# Designing a minibinder against a bacterial DinB family protein

The target was a bacterial DinB family protein.

Target sequence: MNNEYLRHTLATINYRFQKSVRNAEDSFGGFSLGKGSRSTNEIIHHMYDVLSATRFFIEREQRKKGTPERLSLTLEIERFIAELKTLDKTLSDKELGIDYSKRLLQGPFSDILTHIGQISMLQRLNDGPIEREDFSSVDIKTGVL

Starting minibinder: MTLREKVVELVADRAGKTPEEFLNVVTEEELDRAIEQLKAQGITPENVKKMSPEQEMAIVFMIYLRW

Structure prediction before any mutation:
């Protein structure tokens, strides 16, 4: 299976992301802590921008210039999840070397995972608690997004 | 054109940005460091289009992966 480790990482990102936004209402999209920090919508928009740039870079295709459209929270969530699925398909059709994969982990994937942690914290601060879970024991399956 | 100028044009295009958009975000110190690393790896103004995807990725994502 091409890029099994990277694709399992995408399934892990998807699982953690969906939990971080579970039960969120659109009003959560504008929630922020101020002081130059991003709101929830700004974080997810950024995560999409990073993920989309990553996919086009891997595909060696030219990305449309400019910043993606800003959407409601619900649509930002849907767009990010759809991009995860598209990238998983791209990785199933291409073979990437270990040095390439290390750069993907070091750069875009680590950035996205960090932002998921920020979303989880914002949920709790906005009185939307997320149940504690041992993520290491979850049965995450490659290609199930 | 200098190596710096050629690299900025190539990587900004790969990122879906103009050279101006790229340079407005990335600091000169960051870019200078990246250019020196490319020079050490044998990249010249004449062979810049032969950069590996890994070399390109190290610079292209400067615009996105900022805290």

All structures and shifts in binding described here were computed, and none was measured.

## 1. E56R

The E56R variant was predicted to bind the target worse than the starting design. On binder helix 4, E56 had rested against target F57 and formed a salt bridge with target R60. The candidate could not be placed reliably, but arginine plausibly turned that attraction into repulsion. The starting design remained the incumbent.

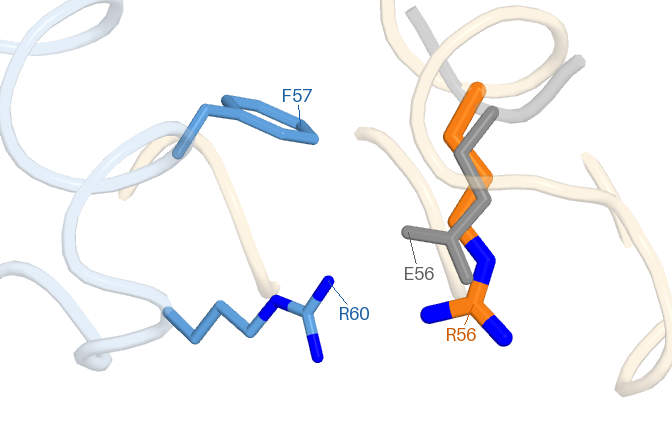
E56R beside target F57 and R60, with the old side chain in gray, the new one in orange and target residues in blue. Only one of the repeated predictions is pictured each time, with dashes for its possible hydrogen bonds; a bond that most other predictions lack is treated as absent in the text.

## 2. P53D and W67N

Relative to the incumbent, P53D with W67N made the modelled interaction stronger. On helix 4, D53 kept proline's contact with target Y100, reached target F57 and formed a salt bridge with target R60. At the binder's tail, W67 had lain against target T114 and Q118, whereas N67 hydrogen-bonded to target D111 and H115.

Both new residues found complementary polar partners, so neither could be credited alone. Both changes were carried forward.

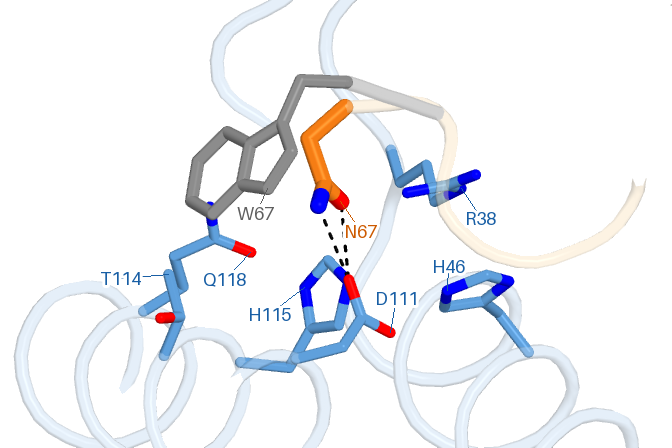
W67N among target R38, D111, T114, H115 and Q118.

## 3. E54D and F61I

E54D with F61I was predicted to be highly detrimental to binding. On helix 4, E54 had contacted target D99, Y100 and R103 and hydrogen-bonded to the Y100 backbone, while binder F61 had covered target A53 and T54. No dependable bound structure emerged, though both replacements may have lacked the reach for those contacts.

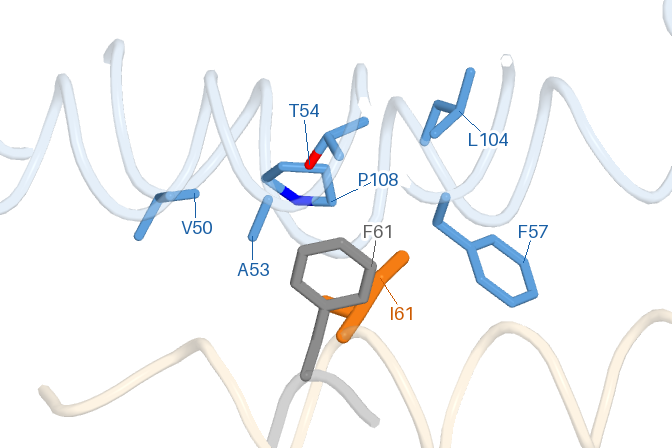
F61I near target A53, T54 and P108.

## 4. M57E

The M57E variant was expected to bind far worse. M57, on helix 4, had nestled among target F57, Y100, R103 and L104. The candidate's position was uncertain, but putting a carboxylate in this largely hydrophobic pocket probably carried a heavy cost in lost hydration.

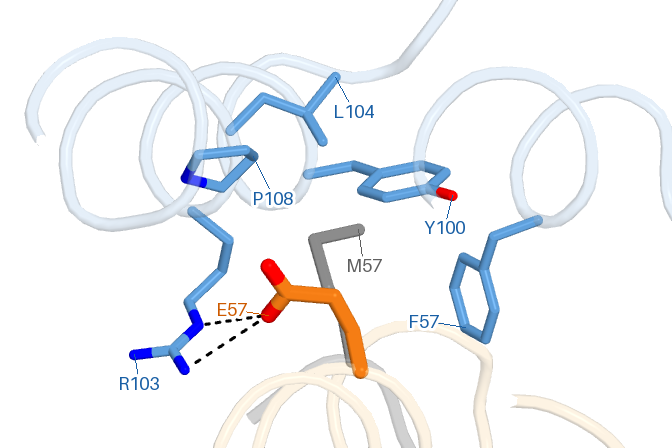
M57E amid target F57, Y100, R103 and L104.

## 5. V60Y

Compared with the incumbent, V60Y made the predicted interaction much stronger. Valine at this helix 4 position had contacted only target F57. Tyrosine kept that contact, extended over target A53 and hydrogen-bonded to its backbone.

Binder R14 also gained a backbone hydrogen bond with target R63, while binder F61 lost target A53 and binder R66 lost target R38. A broad ring with a polar tip apparently outweighed those losses, and this candidate became the incumbent.

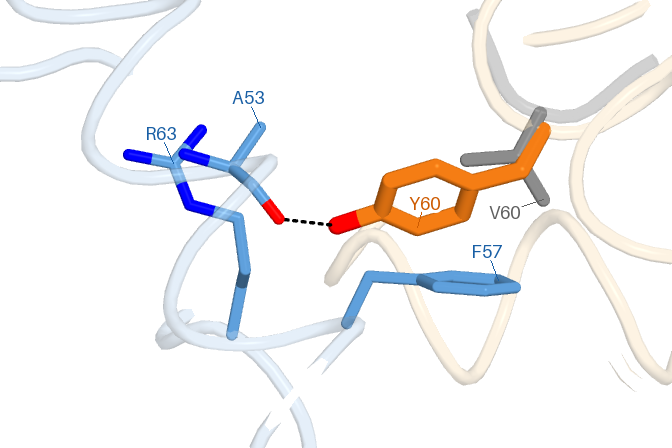
V60Y with target A53, F57 and R63.

## 6. Y64L

Y64L was likely detrimental to binding, according to the prediction. At the end of helix 4, Y64 had lain across target D49 and A53 and hydrogen-bonded to target R63. Leucine, shorter and lacking a hydroxyl, only grazed that patch, so tyrosine stayed.

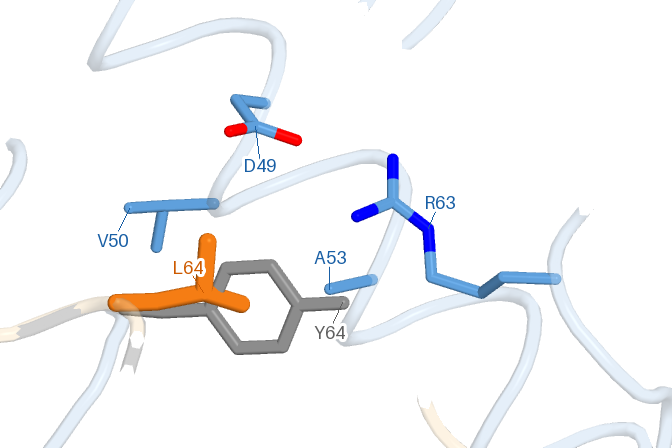
Y64L facing target D49, V50, A53 and R63.

## 7. A15K and E56R

The variant with A15K and E56R was predicted to bind far worse. A15, on helix 1, had only brushed target R63, and binder E56 had leaned on target F57. The complex could not be modelled with confidence. Extra positive charge near the target's arginines was a plausible cause, although each change's share was unknown.

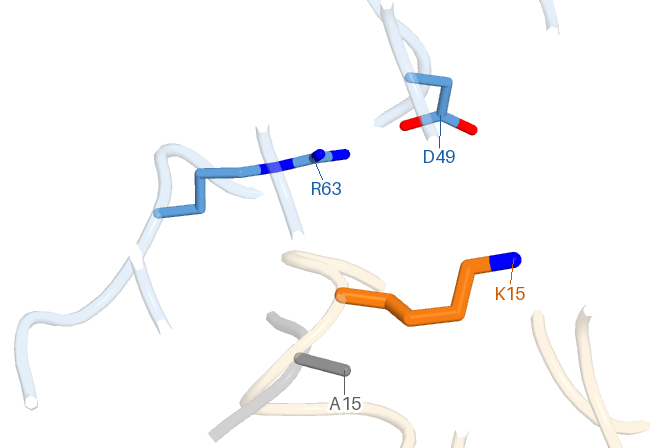
A15K near target D49 and R63.

## 8. K17E and L65M

Against the incumbent, K17E with L65M weakened the computed interaction. Both sat in binder loops. K17 had skimmed target G66 and T67, and E17 found no lasting partner. Binder L65 had fitted against target V50, G107, P108 and D111, of which methionine kept only G107 and D111. Branched leucine may have filled that site better, but the changes were not separated.

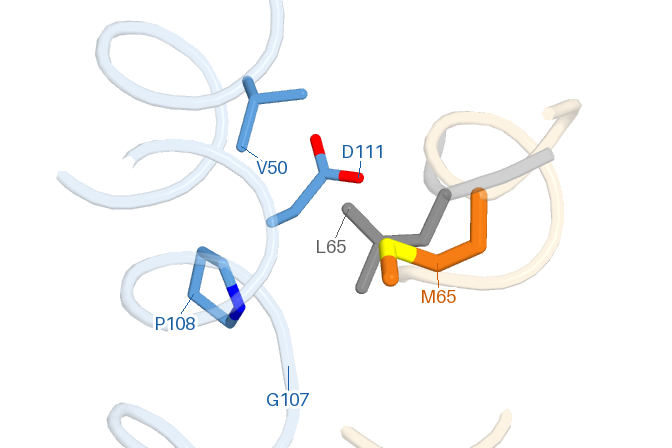
L65M against target V50, G107, P108 and D111.

## 9. R14W and Y60Q

R14W with Y60Q was expected to harm binding severely. On helix 1, R14 had contacted target F57 and hydrogen-bonded to the backbones of target F57 and R63. Tryptophan lay against target A53 and F57 without either bond. Binder Q60 still touched target F57 but lost tyrosine's packing and hydrogen bond at target A53. Losing these backbone anchors probably outweighed any relief from removing a positive charge near target R60.

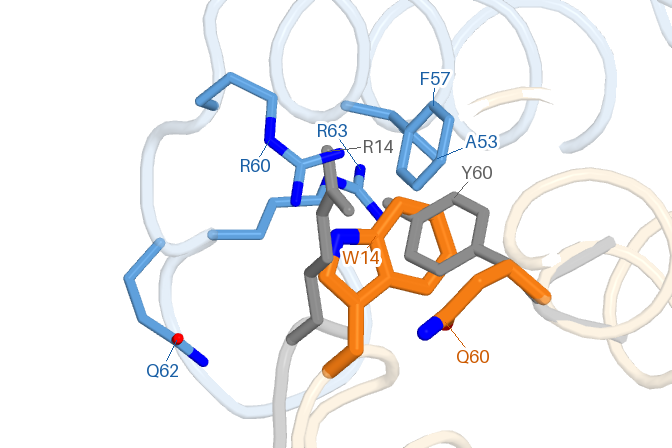
R14W and Y60Q with target A53, F57, R60 and R63.

## 10. A58R

The A58R variant was modelled as binding about as well as the incumbent. On helix 4, alanine had scarcely reached target R103. Arginine lay against it but brought like charges together, so the two effects may have cancelled. The change was not kept.

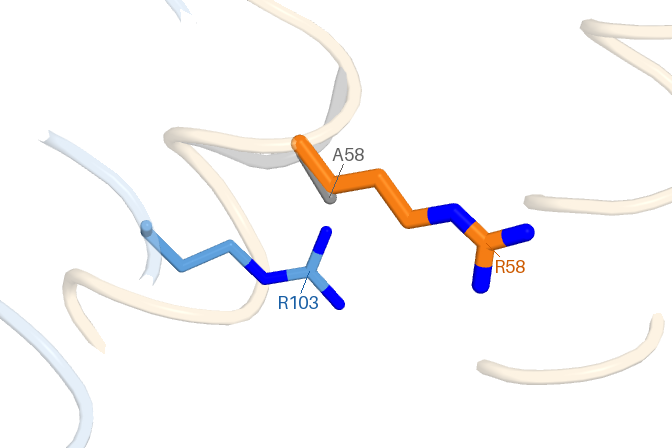
A58R next to target R103.

## 11. D53W and Y64T

Relative to the incumbent, D53W with Y64T made the predicted interaction much weaker. Binder W53 spread over target F57, I58, L96, Y100 and L104 but gave up the salt bridge to target R60. Binder T64 lost tyrosine's contacts and merely brushed target H46. The wider hydrophobic contact apparently could not make up for the losses.

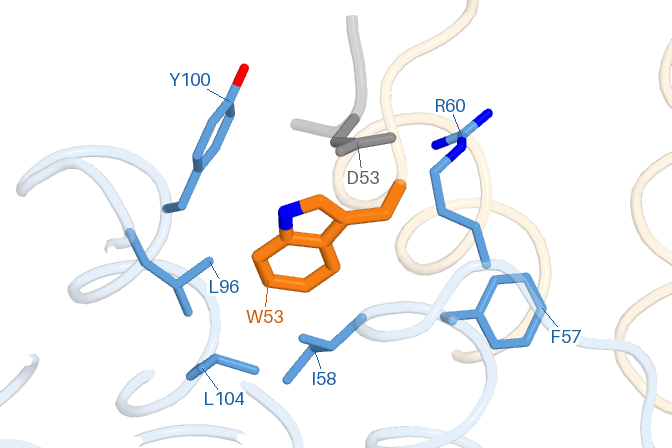
D53W among target F57, I58, R60, L96, Y100 and L104.

## 12. E54D and Y64L

E54D with Y64L was computed to be strongly detrimental to binding. Binder D54 formed a salt bridge with target R103 but lost the packing against target D99 and Y100 and the backbone hydrogen bond. Binder L64 again hardly reached the target. Since Y64L alone had cost less, shortening E54 probably added to the damage despite the new ion pair.

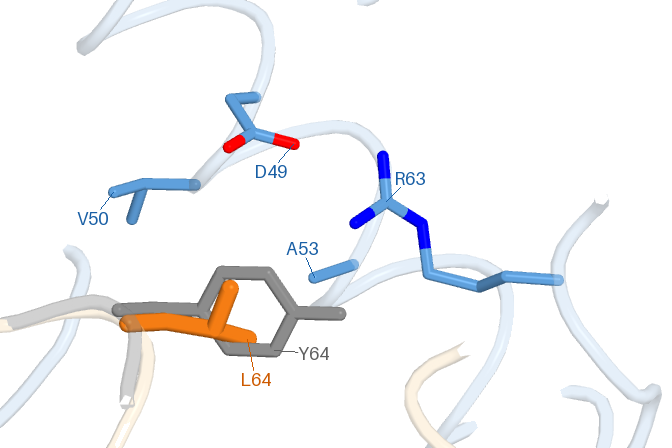
Y64L alongside target D49, V50, A53 and R63.

## 13. E56L

The E56L variant was predicted to bind worse. Although more hydrophobic, leucine made less contact with target F57 than glutamate had, and the binder shifted. New contacts appeared, including a salt bridge from binder K17 to target D49, but binder D13 and R14 lost their hydrogen bonds to target Q62 and R63, respectively. Glutamate may have helped hold the original orientation.

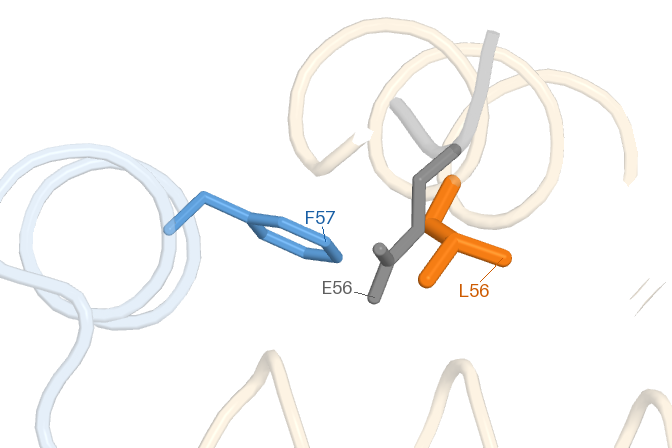
E56L beside target F57.

## 14. R14L and Y60L

Together, R14L and Y60L left the modelled interaction far weaker than the incumbent's. The old side chains had both rested on target F57 and hydrogen-bonded to the target backbone, at F57 and A53 respectively. No trustworthy placement was found, but leucine's inability to make those bonds was a reasonable explanation.

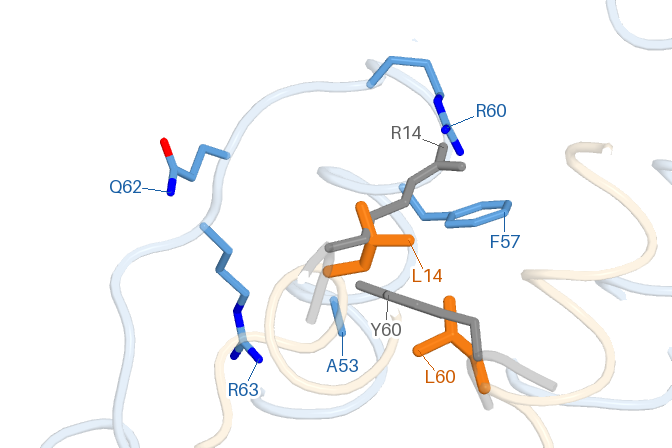
R14L and Y60L near target A53, F57, R60 and R63.

## 15. M57W and F61N

M57W with F61N was predicted to be very damaging to binding. Binder M57 had occupied the pocket by target Y100 and L104, and binder F61 had covered target T54 and P108. The bound arrangement was unresolved. Tryptophan may have been too bulky, asparagine too small and polar, or both.

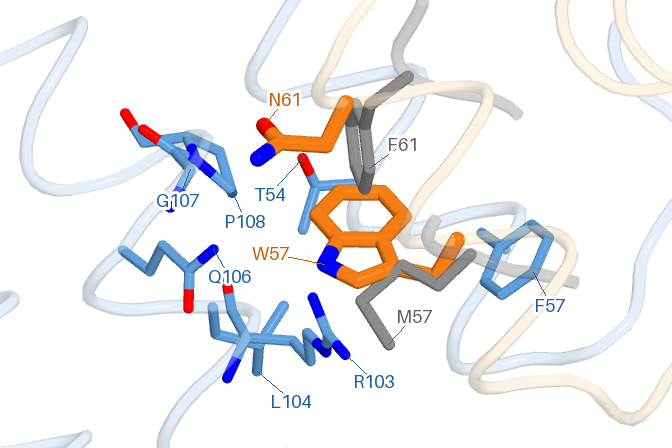
M57W and F61N with target T54, F57, R103, L104 and P108.

## 16. Y64K

The Y64K variant was expected to bind far worse, and it yielded no convincing complex. Lysine might have paired with target D49, but it removed the ring that covered target D49 and A53 and may have repelled target R63, tyrosine's hydrogen-bond partner.

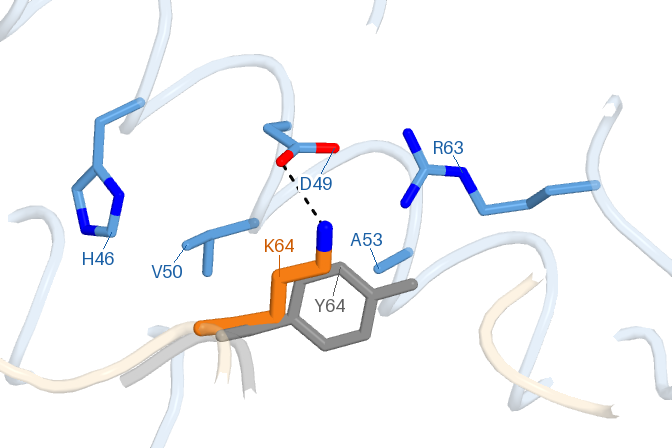
Y64K near target H46, D49, A53 and R63.

## 17. Y64T and L65T

Compared with the incumbent, Y64T with L65T greatly weakened the predicted interaction. These binder neighbours had together covered target D49, V50, A53, G107, P108 and D111. The candidate had no clear binding position, but two small, polar threonines probably could not span that surface.

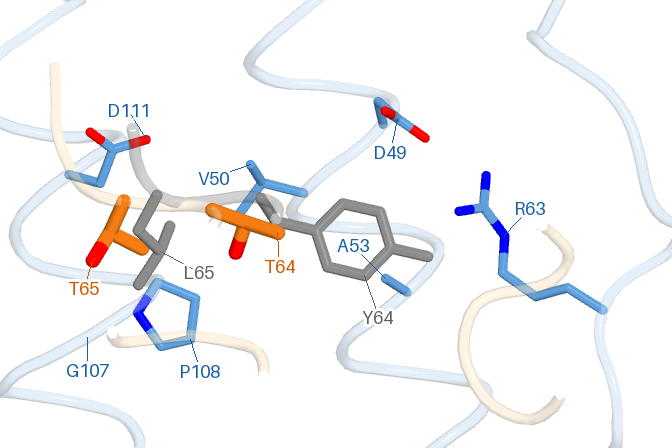
Y64T and L65T facing target D49, V50, A53, R63, P108 and D111.

## 18. M57E and Y64F

M57E with Y64F was computed to be highly detrimental to binding. Binder E57 kept methionine's neighbours and hydrogen-bonded to the backbone of target L104, though binder E54 lost its bond to target Y100. Binder F64 retained the ring packing but lost the hydrogen bond to target R63. M57E had already fared very poorly alone, so charge burial may have sufficed, and the hydroxyl's worth remained unclear.

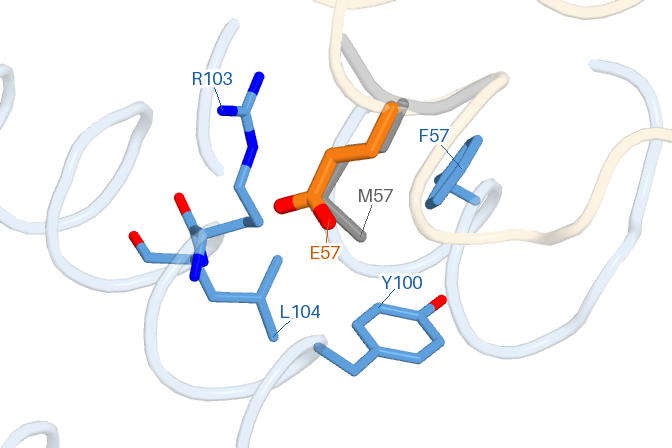
M57E surrounded by target F57, Y100, R103 and L104.

## The final design and what the target favored

The best design was candidate 5, which carried P53D, V60Y and W67N. It was predicted to bind far better than the start, with a confidently modelled interface.

Final sequence: MTLREKVVELVADRAGKTPEEFLNVVTEEELDRAIEQLKAQGITPENVKKMSDEQEMAIYFMIYLRN

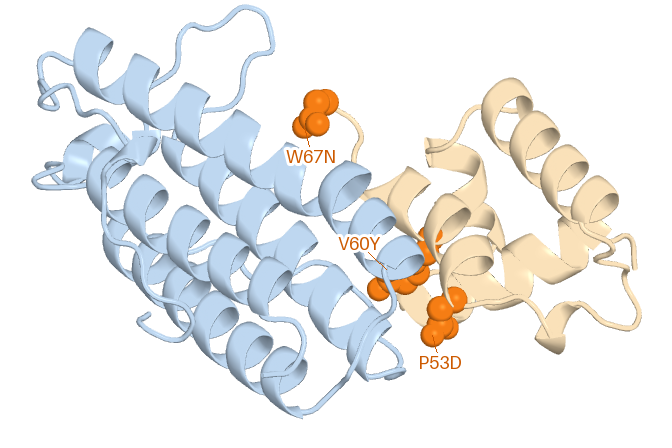
The whole final complex, with the target in pale blue, the binder in pale orange and side chains that differ from the start as orange spheres.

The predictions favored a hydrophobic and aromatic face on binder helix 4. That meant uncharged, flexible M57 in the pocket of target F57, Y100, R103 and L104, and tyrosines at binder positions 60 and 64, each combining ring packing with a hydrogen bond. Nonpolar binder F61 and L65 extended this face, although they were only changed alongside other residues.

Around that core, the favored design had well-matched polar groups. Binder D53 paired with target R60, binder E54 reached the backbone of target Y100, and glutamate was preferred at binder position 56. Binder N67 hydrogen-bonded to target R38, D111 and H115, while binder D13 and R14 held the target loop at Q62 and R63.

The predictions argued against a negative charge at binder position 57, arginine or leucine at 56, and non-aromatic replacements for Y64. Candidates that gave up hydrogen bonds to the target backbone for hydrophobic contact or a new salt bridge also tended to fare poorly.